The target is a DNA-binding response regulator of the OmpR family, from the Rhizobium/Agrobacterium group.

Target sequence: MADRLILLLEDQPLISLDIEEALTDKGMSNFVTLRSQKEAMAWLERSSPDFVLLDLYLNDGDSQPVLARLQKNSIPFMIYTGSEKPPEWNAALFEGSEWMSKPSDPDALADRIRTRLAVI

Starting nanobody, numbered sequentially along the chain: EVQLVESGGGLVQPGGSLTLSCAASGFTYEISDGAWYRQAPGKKRELVAGIFEGGEIYYDDSVKGRFTISRDNAKNSVYLQMNSLRAEDTAVYYCARRVLTPEGYSSMVWGQGTLVTVSS

Here is the predicted structure of the unmutated complex.
């Protein structure tokens, strides 16, 4: 559990700091935080996370390329966003996905991630 | 292994000032974001101030105008200048830093805390 690698895609520093604190408090201290979809795509070329938490929109564009990669590689993920599901995006990008709306309690978010890691 | 060493806490009268320091040592990793949290007896730990990789700074509303966060990248240190201290500022203050390993993992490292007591 504590050795599971979590990728966090979040471009708002205060939000990522809150999530990181909650994860650490619950024993999930092995994570990478990236703030752009380009960085995430490059990182995924050389690394495979056990779980991804991502926003749909980042500072350099939307997360469609990342979602496509996660689906292709069967990497578990959860969406944490203040946005509605965009109806114009390919529905396959969201297959089997779980959503949490911003704002949410960081402790509740971390608890949900821990539960997701336990069934992998 | 990265260790954070906090200093500068102590007993001070209301209206007084303290400077907290947080120095990173024993590290082989890149260190970025810095934050100060505090926890008063019987309360949840709360974020007081943050300074982020891009230079963005955050202050909790309760300390704006009285506290100043800064960092010295050459010394891998983060500081919290606390002015016009009040009894409600009494807490254990914790430093937290984001550490990026050579393998590309990000982790939050916490200090052991330094006690600040504001009392007549």
């Amino acid at each position: 559990m504590a050795d599971r690698l979590i990728l966090l895609l979040e471009d708002q520093p205060l939000i990522s700091l809150d999530i990181e604190e909650a994860l650490t408090d619950k024993g999930m201290s092995n994570f990478v935080t990236l703030r752009s979809q380009k960085e995430a795509m490059a990182w995924l070329e050389r690394s495979s996370p056990d779980f991804v938490l991502l926003d749909l929109y980042l500072n350099d564009g939307d997360s469609q390329p990342v979602l496509a990669r996660l689906q292709k590689n069967s990497i578990p993920f959860m969406i944490y966003t203040g946005s509605e599901k965009p109806p114009e995006w390919n529905a396959a990008l969201f297959e089997g996905s779980e959503w949490m709306s911003k704002p949410s309690d960081p402790d509740a978010l971390a608890d949900r991630i821990r539960t997701r890691l336990a069934v992998i | 292994e990265v260790q954070l060493v906090e200093s500068g806490g102590g007993l001070v009268q209301p209206g007084g000032s303290l400077t907290l320091s947080c120095a990173a040592s024993g590290f082989t990793y890149e260190i970025s974001d810095g934050a100060w949290y505090r926890q008063a007896p019987g309360k949840k730990r709360e974020l007081v101030a943050g300074i982020f990789e891009g230079g963005e700074i955050y202050y909790d509303d309760s300390v704006k105008g009285r506290f100043t966060i800064s960092r010295d990248n050459a010394k891998n240190s983060v500081y919290l200048q606390m002015n016009s201290l009040r009894a409600e500022d009494t807490a254990v203050y914790y430093c937290a830093r984001r550490v990026l390993t050579p393998e590309g993992y990000s982790s939050m490292v916490w200090g052991q805390g330094t006690l600040v007591t504001v009392s007549s």

Nothing here is measured in a lab: every structure and every effect on binding is a computed prediction.

## Round 1: Arg98Glu + Met108Ile

The starting nanobody is our template, the best design so far. In its CDR3, Arg98 forms a salt bridge with target Glu20 while lying near target Arg35, and Met108 rests against target Leu17, Glu20 and Phe31. Introducing Arg98Glu + Met108Ile is predicted to lower binding sharply. The variant has no reliable placement on the target. An acid facing Glu20 is a plausible cause, though this round cannot separate the two substitutions.

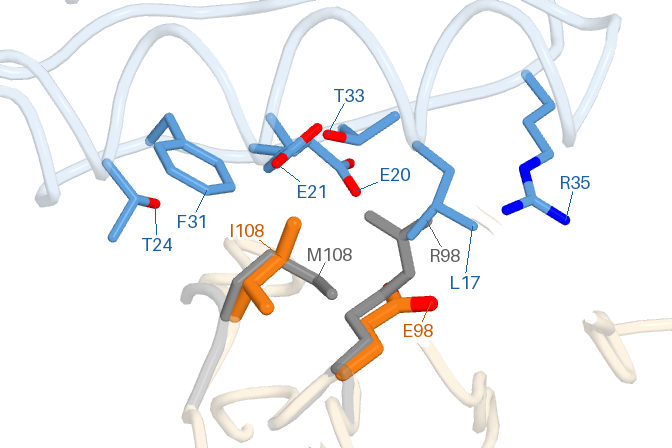
Arg98Glu + Met108Ile laid onto the template's pose, with old side chains gray, new ones orange, and target residues, including Leu17, Glu20 and Arg35, blue. Throughout, dashed lines are the polar contacts of just the one model drawn; the text goes by what most predictions agree on, which may be fewer bonds.

## Round 2: Arg98Asn + Ser107Asn

Here the binder's Arg98, partner to target Glu20, becomes a neutral amide, as does Ser107, which grazes target Ser29 and Phe31. The pair is a predicted regression from the template. The docking is too uncertain to show new contacts, but asparagine is short and uncharged, so losing the salt bridge may contribute.

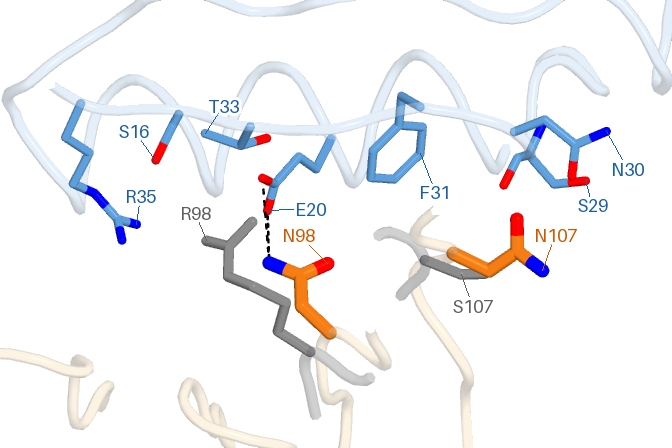
Arg98Asn + Ser107Asn, with target Glu20, Ser29, Phe31 and Arg35.

## Round 3: Tyr58Leu

The binder is changed in CDR2, where Tyr58 lies against Leu14 on a target helix. What follows for modelled binding is severe impairment. No dependable pose emerges. Leucine is hydrophobic too, so the site may need the reach or flat face of tyrosine, or perhaps its hydroxyl.

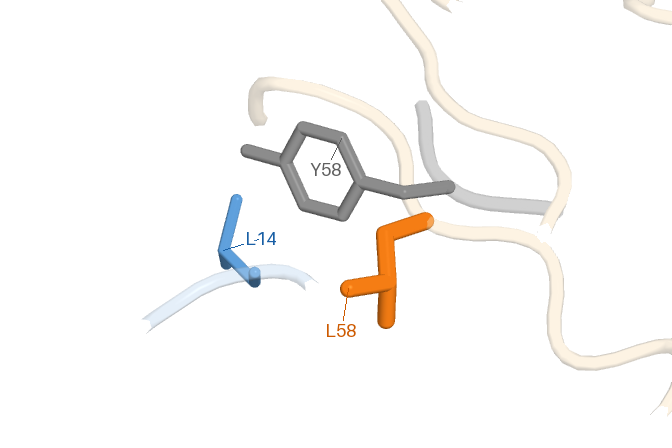
Tyr58Leu, with target Leu14.

## Round 4: Phe52Val

Phe52, also in the binder's CDR2, covers target Pro13 and Leu17. The short version for Phe52Val is that much worse binding is expected. The complex is poorly defined, and my inference is that a small, branched valine cannot span two residues a helical turn apart as the ring does.

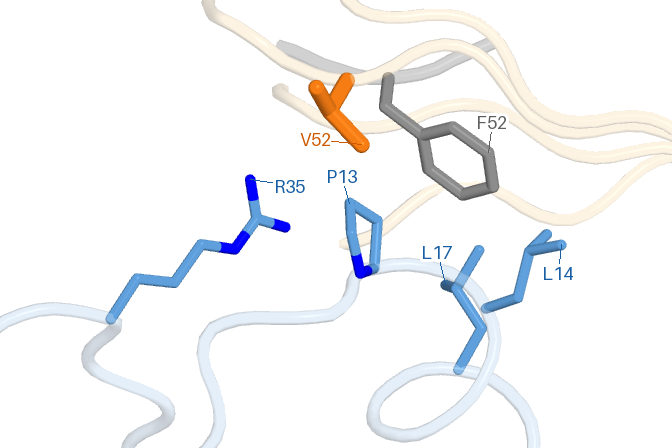
Phe52Val, with target Pro13, Leu14, Leu17 and Arg35.

## Round 5: Phe52Tyr

This substitution keeps the binder ring that covers target Pro13 and Leu17 and adds a hydroxyl. In the calculation, Phe52Tyr weakens binding greatly. There is no trustworthy structure to inspect, but the hydroxyl may lack room, or lack a hydrogen-bond partner on this nonpolar patch. An aromatic ring alone seems insufficient.

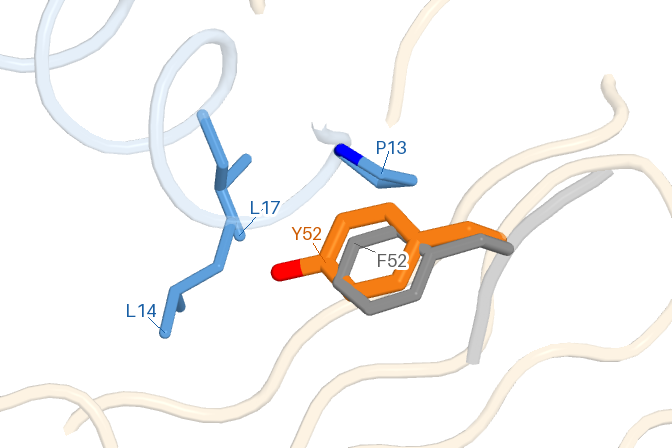
Phe52Tyr laid onto the template's pose, with target Pro13, Leu14 and Leu17.

## Round 6: Asp33Gly + Glu56Lys

The binder's Asp33, in CDR1, pairs with target Arg35, and its Glu56, in CDR2, brushes target Pro13. The predicted change in binding is a large decrease. The binder's position is unresolved. Removing two acids and adding a base could be unfavorable near Arg35, and glycine could loosen CDR1, but neither substitution can be singled out.

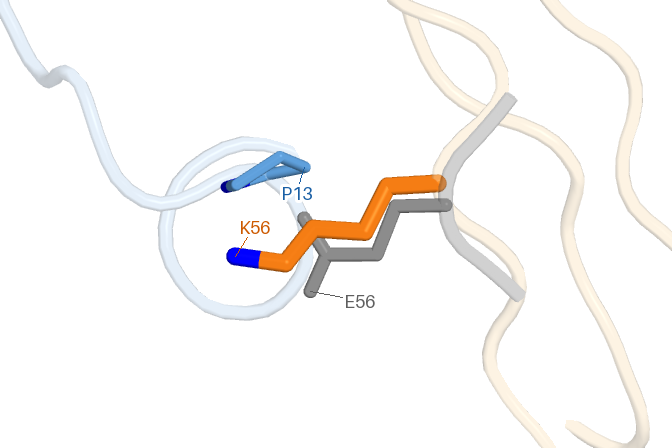
Glu56Lys, with target Pro13.

## Round 7: Gly104Asn + Ser106Phe

These CDR3 positions run beside a target strand. Gly104 just reaches target Val32, while Ser106 leans on that valine and makes a main-chain hydrogen bond with target Phe31. Introducing the pair is expected to lower binding. No clear binding mode results. A bulky ring at 106 might disturb the backbone pairing, although losing glycine's flexibility could also matter.

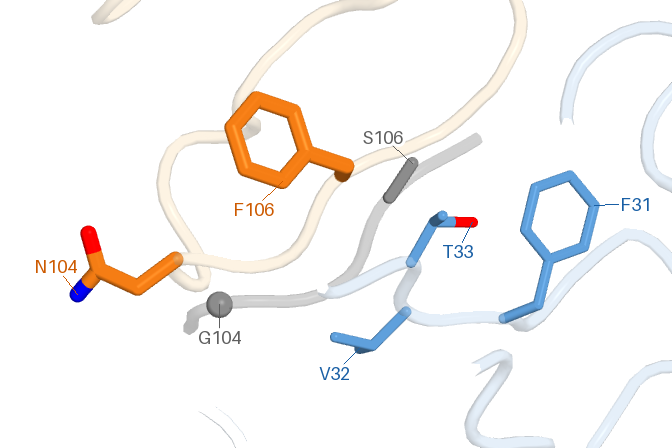
Gly104Asn + Ser106Phe, with target Phe31, Val32 and Thr33.

## Round 8: Ser106Thr + Met108Tyr

Binder Ser106 lies along target Phe31 and Val32, and binder Met108 contacts target Leu17, Glu20 and Phe31. Enlarging both gives a computed step back from the template. The new contacts cannot be read reliably. A rigid tyrosine may fit between helix and strand less easily than a flexible methionine, with threonine's share unknown.

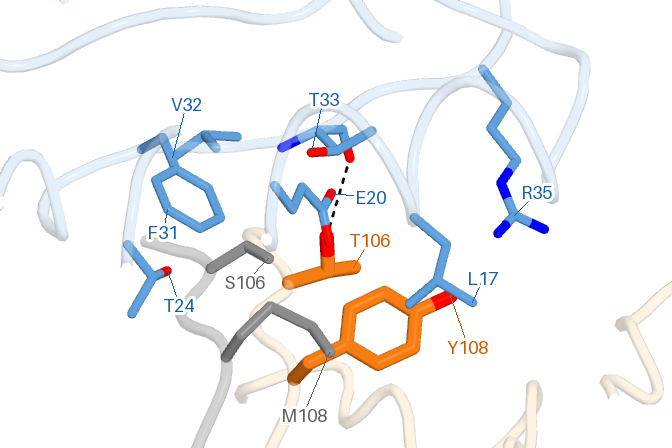
Ser106Thr + Met108Tyr, with target Leu17, Glu20, Phe31 and Val32.

## Round 9: Arg98Glu

Now the binder is changed only at Arg98, reversing the charge that pairs with target Glu20. The predicted consequence is a major impairment of binding. The pose is again uncertain, but this half of round 1 is damaging by itself. Repulsion from Glu20 probably outweighs any attraction to nearby target Arg35.

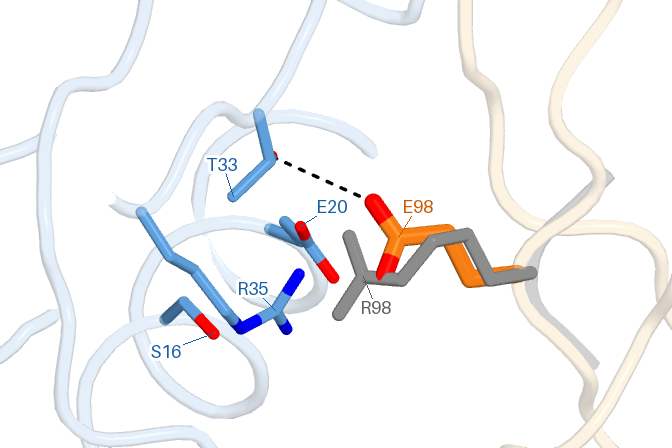
Arg98Glu, with target Ser16, Glu20, Thr33 and Arg35.

## Round 10: Gly104Tyr + Ser106Val

We return to binder Gly104, at the fringe of target Val32, and Ser106, which contacts that valine and bonds to the backbone of target Phe31. In short, little change in binding is expected, and the template stays. Tyr104 only skims Val32, and Val106 lightly meets target Phe31, Val32 and Thr33 without the hydrogen bond. Binder Phe52 gains contact with target Leu14, which may offset the looser hold on the strand.

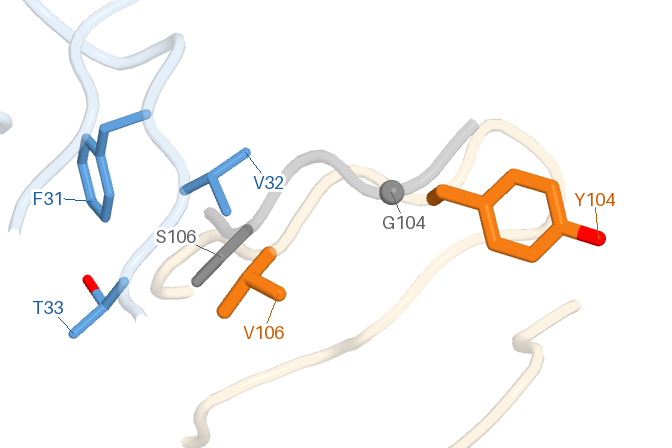
Gly104Tyr + Ser106Val, with target Phe31, Val32 and Thr33.

## Round 11: Arg98Lys

Binder Arg98 sits near both an opposite charge, target Glu20, and a like one, target Arg35. In the calculation, Arg98Lys strengthens binding greatly, and the variant becomes the template.

Lys98 keeps the Glu20 salt bridge without the close approach to Arg35. Its compact ammonium group probably serves this mixed-charge site better than the broad guanidinium of arginine. Binder Met108 also picks up target Glu21. Meanwhile, binder Asp33 loses its bridge to Arg35 and ends up near Glu20, apparently an affordable price.

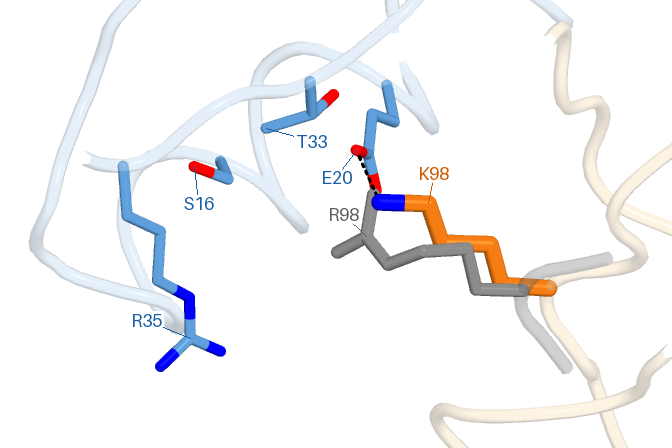
Arg98Lys, with target Ser16, Glu20, Thr33 and Arg35.

## Round 12: Phe52Ile + Tyr58Phe

On the Lys98 template, both CDR2 rings over target Pro13, Leu14 and Leu17 are substituted. The computed change in binding is a steep decrease. The variant cannot be placed with confidence. A branched aliphatic residue at 52 recalls round 4 and could suffice to explain this, so we cannot tell whether the hydroxyl of binder Tyr58 matters.

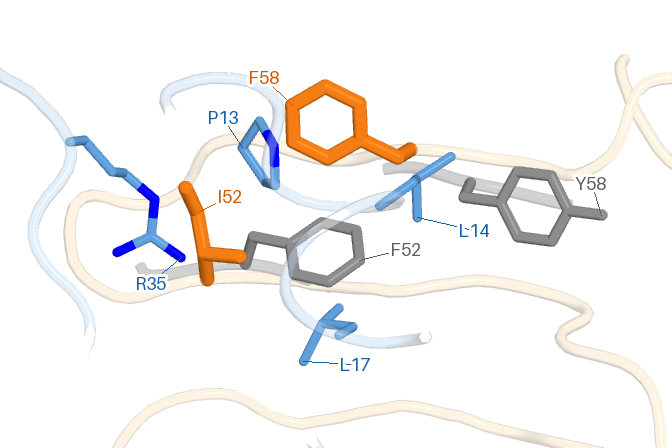
Phe52Ile + Tyr58Phe, with target Pro13, Leu14, Leu17 and Arg35.

## Round 13: Gly104Trp

Binder Gly104 has only glancing contact with target Val32. Introducing tryptophan is predicted to lower binding. For all its size, the indole hardly engages Val32. Elsewhere, binder Asp33 regains its bridge to target Arg35, but binder Lys98 now lies near that arginine too. The cost may therefore be indirect, with an altered CDR3 restoring the repulsion relieved in round 11.

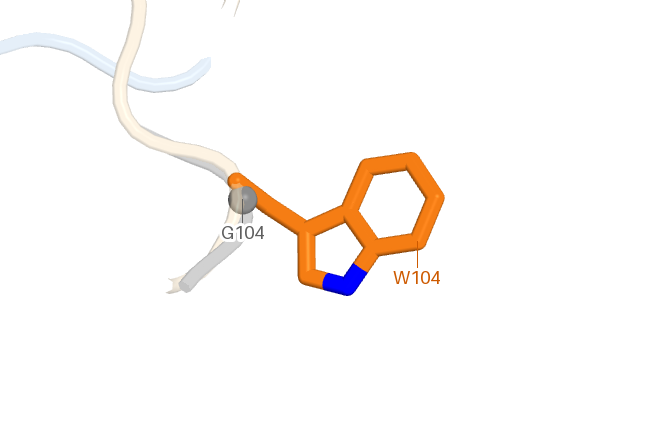
Gly104Trp, with no target residue near enough to be drawn.

## Round 14: Thr101Asn + Tyr105Thr

In CDR3, Thr101 has no persistent contact with the target, while Tyr105 rests on target Leu5. This variant is predicted to be about level with the template and is not carried forward. Asn101 likewise finds no steady partner, while Thr105 contacts target Leu5 and Val32 and hydrogen-bonds to target Asn30. A small side chain can apparently cover these strands without an aromatic ring.

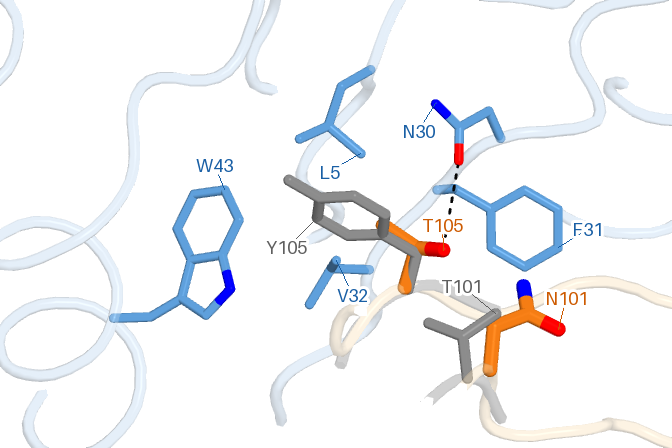
Thr101Asn + Tyr105Thr, with target Leu5, Asn30 and Val32.

## Round 15: Tyr105Val + Met108Leu

The binder is changed at Tyr105, which lies on target Leu5, and Met108, which in this template meets target Glu20 and Glu21. What follows is an enhancement of predicted binding, and both substitutions join Lys98 in the template.

Val105 sits against target Leu5 and Asn30, and Leu108 against target Leu17 and Glu21. Valine favors an extended backbone, which may suit a segment running beside a strand. Leucine offers Leu17 a hydrophobic partner with less flexibility to lose than methionine. Either or both could supply the gain.

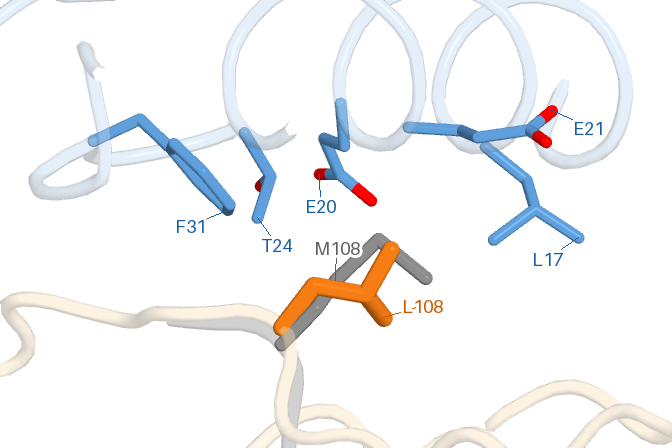
Met108Leu, with target Leu17, Glu20, Glu21, Thr24 and Phe31.

## Round 16: Ser106Tyr

Binder Ser106 now nestles against target Phe31, hydrogen-bonding to its backbone through both main chain and side chain. The short version for Ser106Tyr is worse predicted binding.

The pose shifts, with Tyr106 pairing its backbone with target Thr33 and lying against that residue and target Arg35. Binder Asp33 and Glu53 form salt bridges to Arg35, and binder Tyr37 reaches target Leu17. However, binder Arg45 loses its bridge to target Asp25, and binder Glu56 leaves target Pro13. The ring probably cannot fit where serine does, and the new contacts do not seem to repay the displacement.

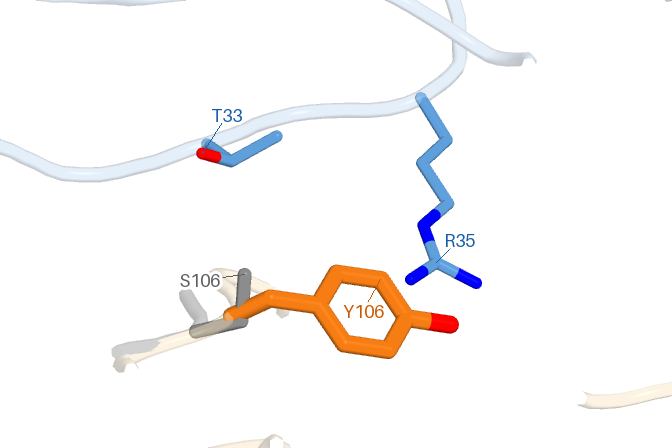
Ser106Tyr, with the template laid onto the new pose beside target Thr33 and Arg35.

## Round 17: Leu108Tyr

Binder Leu108 lies against Leu17 and Glu21 on the target helix. The calculation has Leu108Tyr weakening binding drastically. No convincing complex emerges. As suspected in round 8, a long, rigid ring with a polar tip may be too much for this site, and here no second substitution shares the blame.

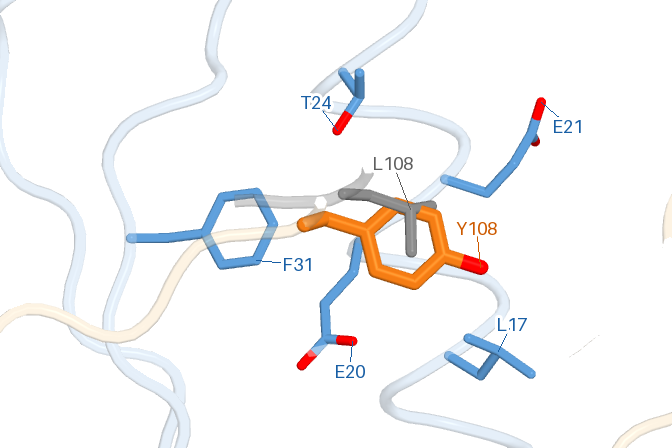
Leu108Tyr, with target Leu17, Glu20, Glu21, Thr24 and Phe31.

## Round 18: Leu108Ile

The same binder leucine, touching target Leu17 and Glu21, is exchanged for its isomer. The modelled change in binding is a large decrease. Ile108 contacts target Glu20 in place of both former partners. Size and hydrophobicity are almost unchanged, so shape is the likely cause: branching next to the backbone puts the bulk in a different place.

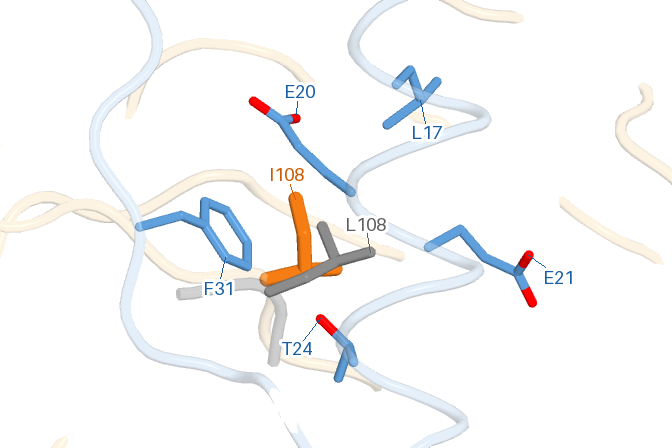
Leu108Ile, with target Leu17, Glu20, Glu21, Thr24 and Phe31.

## Round 19: Val105His + Leu108Ile

Binder Val105 contacts target Leu5 and Asn30, and binder Leu108 contacts target Leu17 and Glu21. Introducing Val105His + Leu108Ile is predicted to lower binding substantially. His105 keeps valine's partners, adds target Val32 and hydrogen-bonds to Asn30, while Ile108 again settles on target Glu20. Given round 18, isoleucine probably accounts for the loss, and histidine's extra contacts do not rescue it.

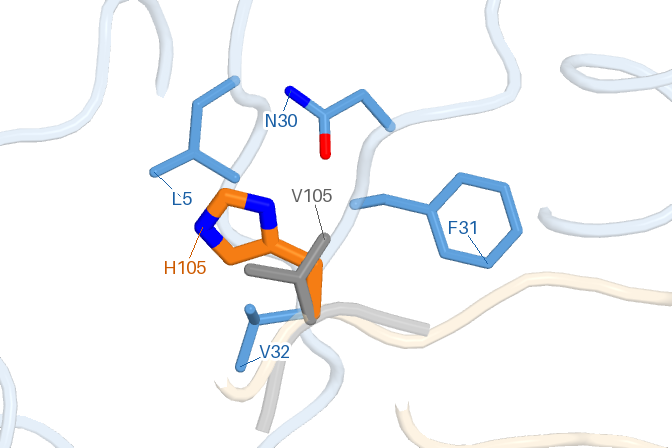
Val105His, with target Leu5, Asn30, Phe31 and Val32.

## The best design and what the target wants

The best design is the template from round 15, carrying Arg98Lys + Tyr105Val + Met108Leu. Its interface is confidently modelled, and its predicted binding is far better than that of the starting nanobody.

Final sequence: EVQLVESGGGLVQPGGSLTLSCAASGFTYEISDGAWYRQAPGKKRELVAGIFEGGEIYYDDSVKGRFTISRDNAKNSVYLQMNSLRAEDTAVYYCARKVLTPEGVSSLVWGQGTLVTVSS

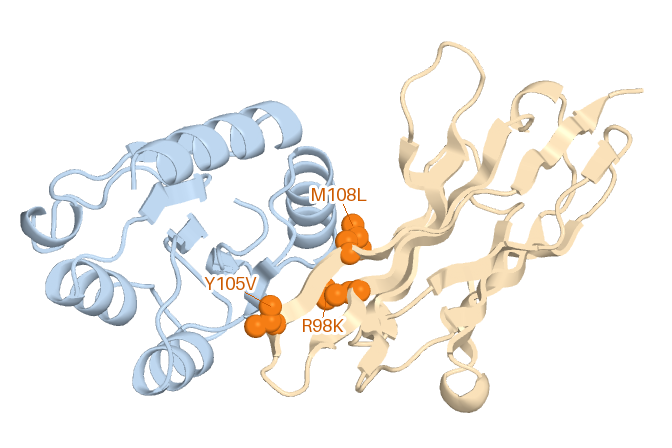
The whole final complex, with the target pale blue, the binder pale orange, and side chains that differ from the start as orange spheres.

The predictions favor a close fit along the target helix bearing Pro13, Leu14, Leu17 and Glu21. On the binder, that means phenylalanine at 52, tyrosine at 58 and leucine at 108. Even near relatives, such as tyrosine at 52 or isoleucine at 108, fare badly. The framework contributes too, with Leu47 on target Leu17, Tyr37 and Trp110 on target Glu21, Arg45 bridging to target Glu21 and Asp25, and Lys44 to target Asp107. These framework positions are never varied, so their preferences are untested.

At binder position 98, the predictions favor a positive charge that reaches target Glu20 while staying clear of target Arg35, and lysine does this best of those tried. Binder Glu56 bridges to Arg35 in the final model and is worth keeping along with Asp33, although the two are only tested together.

Beside the target strands, binder position 105 is fairly permissive, with valine in the best design. Serine at 106 suits the backbone pairing with target Phe31, and added bulk at 104 brings no predicted gain. The things to avoid are an acid at 98, loss of either CDR2 ring, aromatic bulk at 106 or 108, and branching next to the backbone at 108.